# Mutating a minibinder against an Aureivirga hemerythrin domain-containing protein

The target was a hemerythrin domain-containing protein from Aureivirga.

Target sequence: MNEKTLAEIVNDNFNAAWILKKHNIDFFQKSKCTIEETCLEKKIDFNSLQKELSNLKFDYEKEEIDLEFLVNYTEKLRNKYLNSQMSDILYLFSSYMANDANFYNENVELFELLKSLEVNLKLHLQKEEYFLFPKVRKEQFFGDKEVEMHKVFVLLKAEQKLISSLLERITTLLENKAQNEKYEQVYLKLTYFVNNFKEYLEVEKRLLFPKMEMI

Starting binder: MRRRRFRRFDDDDDDSRDDDRDDDRRERRELLRQFIAHLSELLEHLKPSPSSDDPSGSTPDDDSDDDREIILELFDEIMEAAEDAEEEEEE

Backbone model:
Amino acid sequence: MNEKTLAEIVNDNFNAAWILKKHNIDFFQKSKCTIEETCLEKKIDFNSLQKELSNLKFDYEKEEIDLEFLVNYTEKLRNKYLNSQMSDILYLFSSYMANDANFYNENVELFELLKSLEVNLKLHLQKEEYFLFPKVRKEQFFGDKEVEMHKVFVLLKAEQKLISSLLERITTLLENKAQNEKYEQVYLKLTYFVNNFKEYLEVEKRLLFPKMEMI
Amino acid sequence: MRRRRFRRFDDDDDDSRDDDRDDDRRERRELLRQFIAHLSELLEHLKPSPSSDDPSGSTPDDDSDDDREIILELFDEIMEAAEDAEEEEEE
Repeated sequence: MNEKTLAEIVNDNFNAAWILKKHNIDFFQKSKCTIEETCLEKKIDFNSLQKELSNLKFDYEKEEIDLEFLVNYTEKLRNKYLNSQMSDILYLFSSYMANDANFYNENVELFELLKSLEVNLKLHLQKEEYFLFPKVRKEQFFGDKEVEMHKVFVLLKAEQKLISSLLERITTLLENKAQNEKYEQVYLKLTYFVNNFKEYLEVEKRLLFPKMEMI
Repeated sequence: MRRRRFRRFDDDDDDSRDDDRDDDRRERRELLRQFIAHLSELLEHLKPSPSSDDPSGSTPDDDSDDDREIILELFDEIMEAAEDAEEEEEE
């Protein structure tokens, strides 16, 4: 716990990223530093920050965050942690499916859900990059045809519902598997990823999209 | 020009059929194909529940039917824009 790097803390729960940002800590740049080292360098009260990180609650509605910063920060989080975690988990899960018959027989549905989740995550993030984020950066509209933003939000919110449904089913299947010590490593990694993915969607629903709909 | 070392890069003498634009078009087109290929899964998830307890709700206030129409309109617009861009570029 006390020896964890900032990257490991954010990887365990994305809410930590927002708490670090609240204290002006750029964890991308200091990802290999510990909390204590970072507090010493920045003259931040270590006990106070550690308490906030242990609580892991961030009030999205009260925080005043610049929209361009929010978009850039959210994009870095998803690209660096969420996409990477999805690929790593699928690689590991695929290896077990191919090499362990008992694992295969128990996990056919879960594996199909993970593959669907990967495709839907990739496409959701690409639509944000193509249609949504250029609006905030004032790098605008390509070509003569302008895409109506309210339709883009309808699409993205529908995708959030589909992805949430996949994540809930995966969570349910994992509850029945948590006791299996033989495959504990795979199931634990997947549980952490699912929780981080759910937290990313909460950032979109409660902070990113409401702020973007106001422009 | 007869030197074997440089034959792989003598395409730069031409003014511009360079591969950056062709690669961007190919990536955009493949992205759009992936969007459309997965559209049916999204629309299936947005279906309203089977015939609910509302036998005649003549007032259409079901947001999921509106959402499906809006999404289909958006994709038609995107596909038309992509087709128009390709026709102009084939000149």

All structures, and every verdict on whether a mutation changed binding, came from computation rather than measurement.

## Trial 1: D67F

Binder Asp67, in helix 2, rested against target Val154. Replacing it with phenylalanine was predicted to weaken binding greatly. The ring kept Val154 and also reached target Lys161, so the contacts did not explain the loss. A bulky aromatic group may have been a poor fit here. The starting design remained the incumbent.

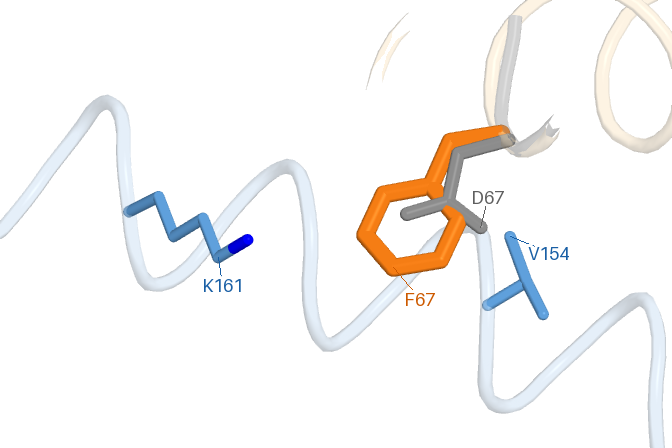
D67F beside target Val154 and Lys161, with the old side chain in gray, the new one in orange and target residues in blue. These views use one predicted model apiece and draw its polar contacts as dashes; the text goes by what most predictions agree on, which may be fewer bonds.

## Trial 2: L42Y, H45Q, D84S

In binder helix 1, Leu42 lay against target Ala158, Glu159 and Leu162, while His45 touched Lys161 and Leu162 and hydrogen-bonded to the Lys161 backbone. Binder Asp84, in helix 2, formed a salt bridge with target Lys145. Together the mutations were expected to hurt badly, and were dropped. No reliable bound arrangement emerged, so neither the new contacts nor the responsible mutation could be identified.

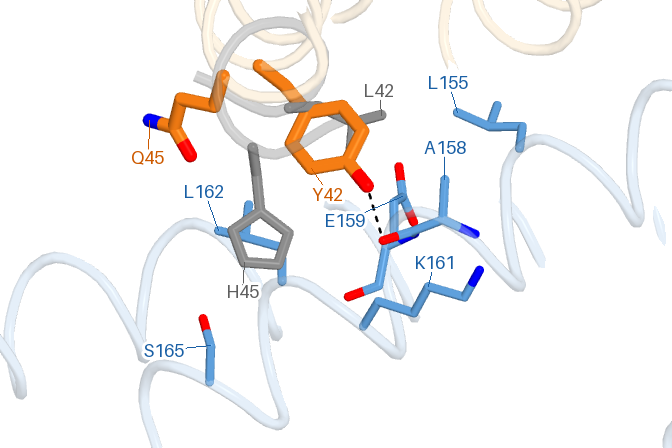
L42Y and H45Q near target Ala158, Glu159, Lys161 and Leu162.

## Trial 3: D62E

Binder Asp62, in helix 2, had no lasting contact with the target. Lengthening it to glutamate left predicted binding about the same. Glu62 also stayed clear of the target and kept the negative charge, which probably explained the indifference. The incumbent stood.

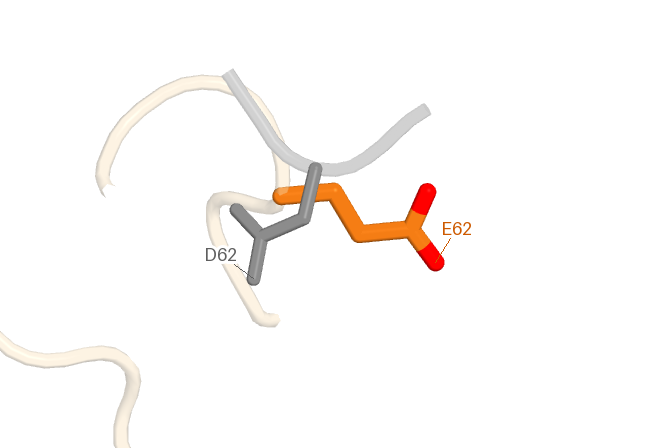
D62E, with no target residue close enough to be drawn.

## Trial 4: I78L

Binder Ile78, in helix 2, packed against target Phe131. Leucine in its place was predicted to strengthen binding, and this design became the incumbent.

Leu78 met the same ring. Leucine branches farther from the backbone and suits helices better, so it may have settled more comfortably there. Binder Phe35 also reached Phe131, and binder His38 gained a hydrogen bond to target Lys127 and contact with Glu159, while binder Glu41, Leu42 and His45 each lost some packing. Both the Phe35 contact and that hydrogen bond had appeared in trial 1 too, so they hardly explained the gain alone.

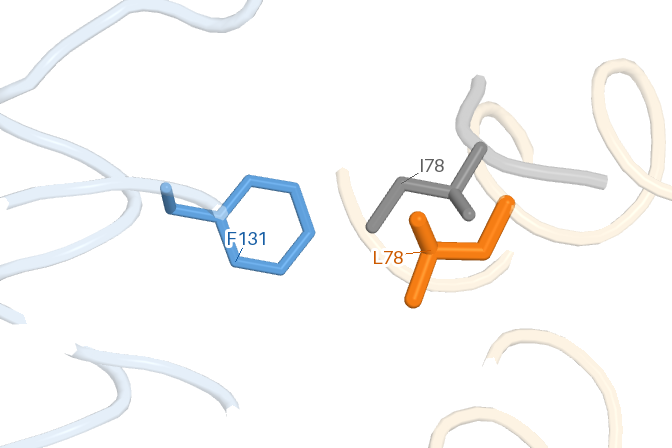
I78L beside target Phe131.

## Trial 5: Q34D, F35N, E73I

In binder helix 1, Gln34 grazed target Lys122, Leu123 and Gln126, and Phe35 spread across Leu123, Gln126, Lys127, Tyr130 and Phe131. Binder Glu73, in helix 2, made a salt bridge with target Lys151. The combination was expected neither to help nor to hurt, and was not kept.

The binder shifted. Asn35 lost the target's aromatic rings but hydrogen-bonded to Gln126 and Lys127, Asp34 remained peripheral, and Ile73 leaned on Lys151 without a charge pair. New polar bonds may have offset lost packing, though the separate effects were unresolved.

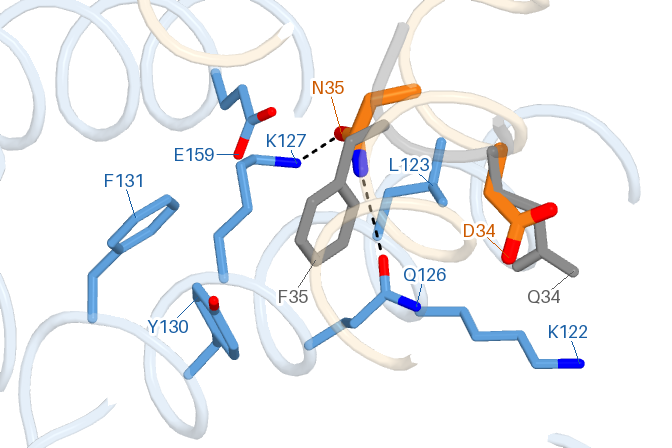
F35N and Q34D near target Lys122, Leu123, Gln126, Lys127, Tyr130 and Phe131.

## Trial 6: R28L

Binder Arg28, in helix 1, lay against Phe142 in a target loop. A leucine here was predicted to weaken binding, so arginine stayed.

Leu28 found no stable partner, the binder moved, and its His38 lost hydrogen bonds to target Asn120 and Lys127. Leucine may have been too short to reach the target. However, the Phe142 contact and the same bonds had vanished in trial 5 at no net cost, leaving the cause uncertain.

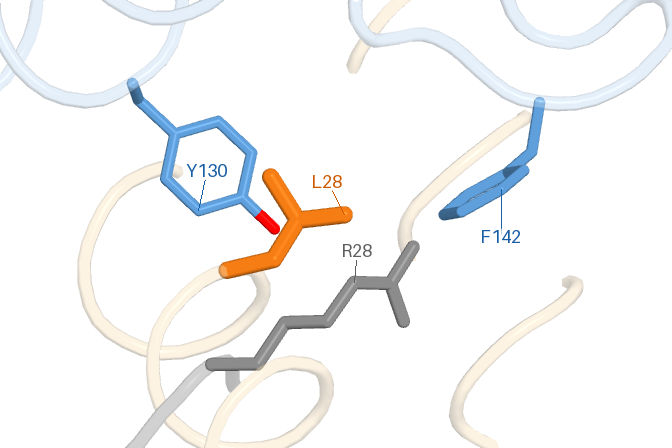
R28L near target Tyr130 and Phe142.

## Trial 7: L39I, I70T, A81I

Binder Leu39, in helix 1, touched target Lys127 and Leu155. In binder helix 2, Ile70 sat against target Lys151 and Val154, and Ala81 against Lys145. This set was expected to help, and all three mutations entered the incumbent.

Each new residue kept its predecessor's partners, and binder Leu74 picked up target Val152, while binder His38 let go of Glu159. Ile81 may have covered more of the hydrocarbon stem of Lys145, and Thr70 offered a smaller, more polar neighbor to Lys151. No mutation was tested alone, so the credit belonged to the group.

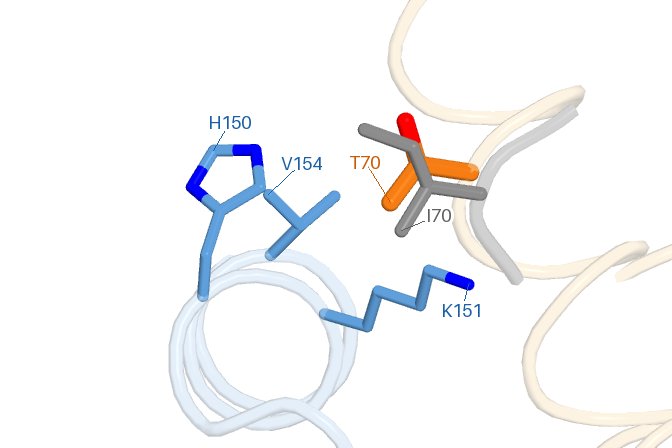
I70T beside target His150, Lys151 and Val154.

## Trial 8: E73R

Binder Glu73 both packed against target Lys151 and paired with its charge. Reversing the charge with arginine made little difference to predicted binding. Arg73 only brushed the lysine, suggesting that this salt bridge was dispensable, perhaps because binder Glu77 also paired with Lys151. The incumbent kept glutamate.

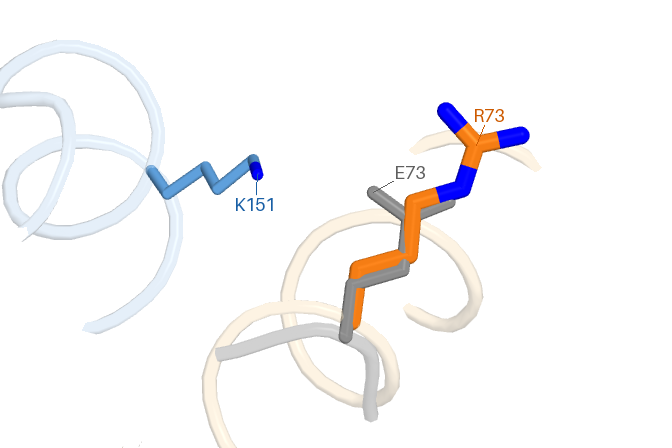
E73R beside target Lys151.

## Trial 9: F9P, D10G, D67N

Binder Phe9 and Asp10 lay in a loop with no persistent target contact, while Asp67 touched target Val154. Predicted binding was essentially unchanged, and the mutations were set aside.

Pro9 and Gly10 stayed off the target, and Asn67 preserved the Val154 contact. Since asparagine is close to aspartate in size but uncharged, size seemed to matter more than charge at position 67.

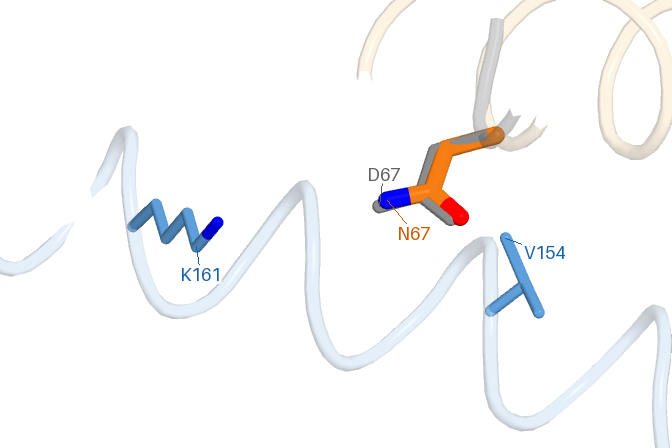
D67N near target Val154 and Lys161.

## Trial 10: L31V, F35V, L42H

All three positions were in binder helix 1. Leu31 packed against target Gln126 and Tyr130, Phe35 covered its patch from Leu123 to Phe131, and Leu42 by now only skimmed Leu155, Ala158, Glu159 and Leu162. These mutations were expected to hurt, and the incumbent held.

Val31 retained only Tyr130, and Val35 only Lys127 and Phe131. His42 hydrogen-bonded to target Glu159, while binder His45 lost Leu162. The short valines may have left too much surface uncovered, despite new contacts with target Phe141 and Phe142 elsewhere.

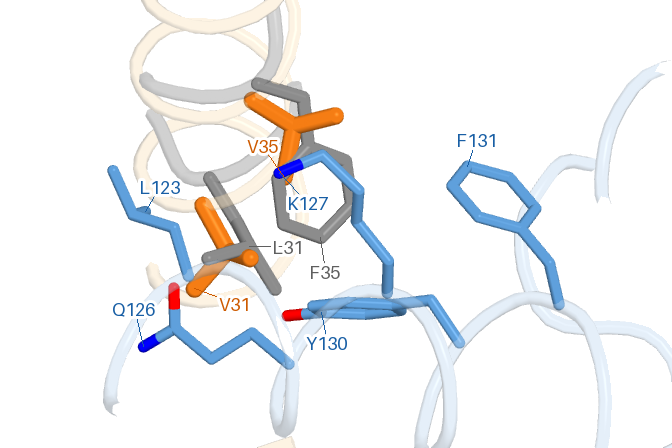
F35V and L31V near target Leu123, Gln126, Lys127, Tyr130 and Phe131.

## Trial 11: Q34E, F35V, D67F

Binder Gln34 lightly touched target Lys122, Leu123 and Gln126, Phe35 occupied the neighboring patch, and Asp67 met Val154. The trio was predicted to weaken binding sharply and was discarded.

Glu34 gained a salt bridge with target Lys122 and packed on Leu123, but Val35 held only Lys127. Phe67 touched target Val154 and Ala158. D67F had been costly by itself in trial 1, making it a likely contributor, possibly compounded by the thinner packing at position 35.

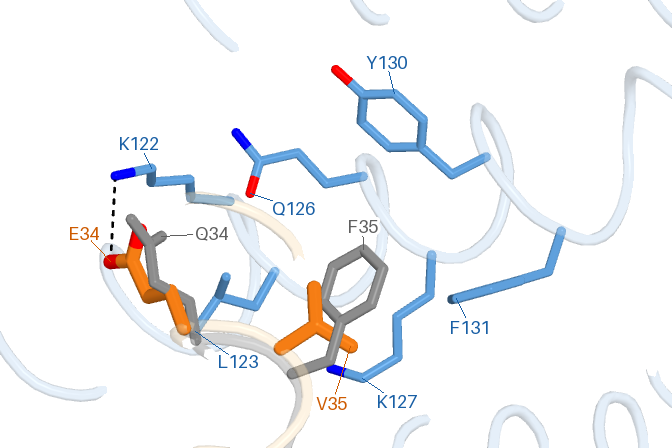
F35V and Q34E near target Lys122, Leu123, Gln126, Lys127, Tyr130 and Phe131.

## Trial 12: R5K

Binder Arg5, in a loop, had no regular partner on the target. Lysine was expected to have no appreciable effect and was not adopted. It likewise stayed away from the interface and preserved the positive charge, so there was little reason for a difference.

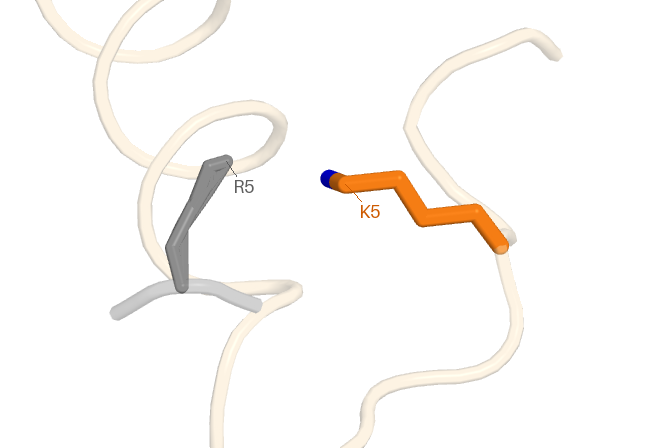
R5K, with the old binder laid onto the new pose and no target residue near enough to be drawn.

## Trial 13: F35Y, L42T, I81V

Binder Phe35 reached target Leu123, Gln126, Lys127, Tyr130 and Phe131, Leu42 hovered near Leu155, Ala158, Glu159 and Leu162, and Ile81 rested on Lys145. Much weaker binding was predicted, leaving the incumbent in place.

Tyr35 kept all of phenylalanine's partners, Thr42 just grazed target Glu159, and Val81 moved to target Glu146. Binder Leu31 lost Gln126, while Leu46 gained Ala158. A poorly accommodated tyrosine hydroxyl or the smaller side chains at 42 and 81 could have been responsible, but the contacts did not single one out.

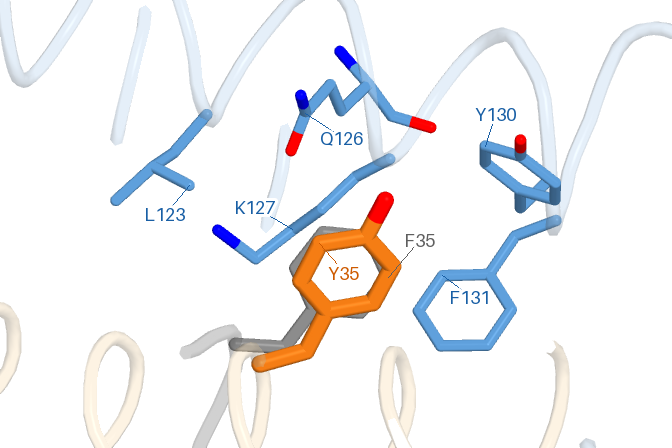
F35Y among target Leu123, Gln126, Lys127, Tyr130 and Phe131.

## Trial 14: H38N

Binder His38, in helix 1, hydrogen-bonded to target Asn120 and Lys127 and packed against Asn120 and Leu123. With asparagine, predicted binding held roughly steady. Asn38 lost Asn120 but kept Leu123 and the bond to Lys127, so a smaller polar group apparently sufficed. Histidine remained in the incumbent.

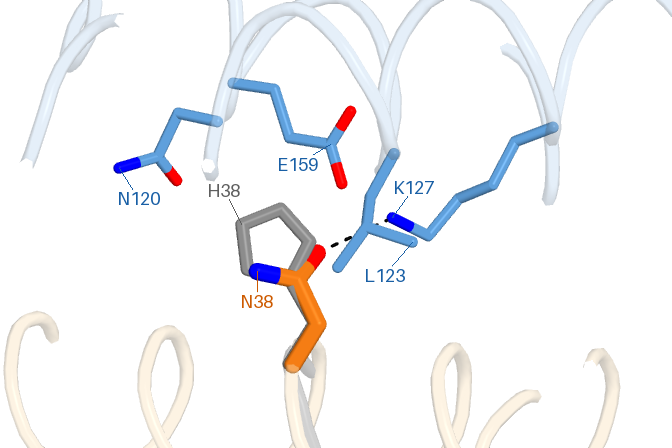
H38N near target Asn120, Leu123, Lys127 and Glu159.

## Trial 15: L31Y, L42G, E77D

Binder Leu31 lay against target Gln126 and Tyr130, Leu42 loosely faced the stretch from Leu155 to Leu162, and Glu77, in helix 2, formed a salt bridge with Lys151. The mutations were expected to hurt severely and were not carried forward.

The binder shifted, Tyr31 kept only Tyr130, and Gly42 lost touch with the target. Asp77 preserved the salt bridge. Glycine tends to destabilize helices and may have loosened helix 1, although the larger ring at 31 could also have displaced it.

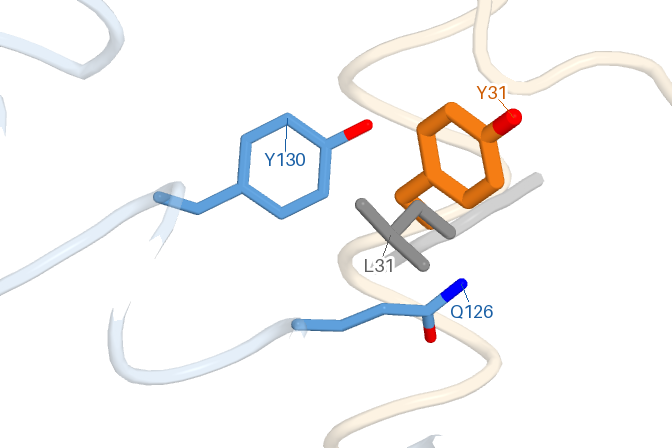
L31Y beside target Gln126 and Tyr130.

## The final design

The best design came from trial 7 and carried L39I, I70T, I78L and A81I. It was predicted to bind far more strongly than the start, with a confidently modelled interface.

Final binder: MRRRRFRRFDDDDDDSRDDDRDDDRRERRELLRQFIAHISELLEHLKPSPSSDDPSGSTPDDDSDDDRETILELFDELMEIAEDAEEEEEE

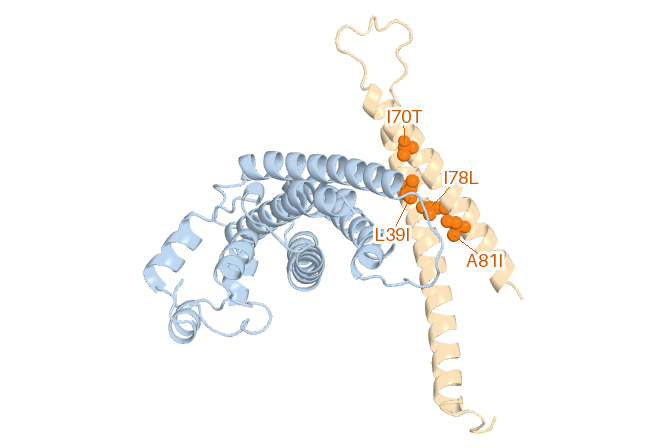
The final complex, with the target in pale blue, the binder in pale orange and side chains that differ from the start as orange spheres.

## What this target wants from a binder

The predictions favored two helices presenting mostly nonpolar side chains. On binder helix 1, Leu31 and Phe35 covered the target surface around Gln126, Tyr130 and Phe131, Ile39 met Lys127 and Leu155, and His45 touched Leu162. Position 38 accepted histidine or asparagine, both bonding to Lys127. The long Arg28, finally resting on target Tyr130, was preferred to leucine.

On binder helix 2, Ile71 and Leu74 covered the target's patch around Val152, Val154 and Leu155. Leucine at 78, against target Phe131, was the only individually demonstrated gain in predicted binding; Ile39, Thr70 and Ile81 were favored as a set. Position 67 suited a small polar residue. Glu73 and Glu77 paired with target Lys151, though the charge at 73 appeared optional.

The predictions argued most clearly against phenylalanine at 67 and leucine at 28. Every design that replaced Leu31 or Leu42, or put valine or tyrosine at 35, also fared worse, but always alongside other mutations, and asparagine at 35 was tolerated in one combination. Conservative changes away from the interface offered no predicted benefit.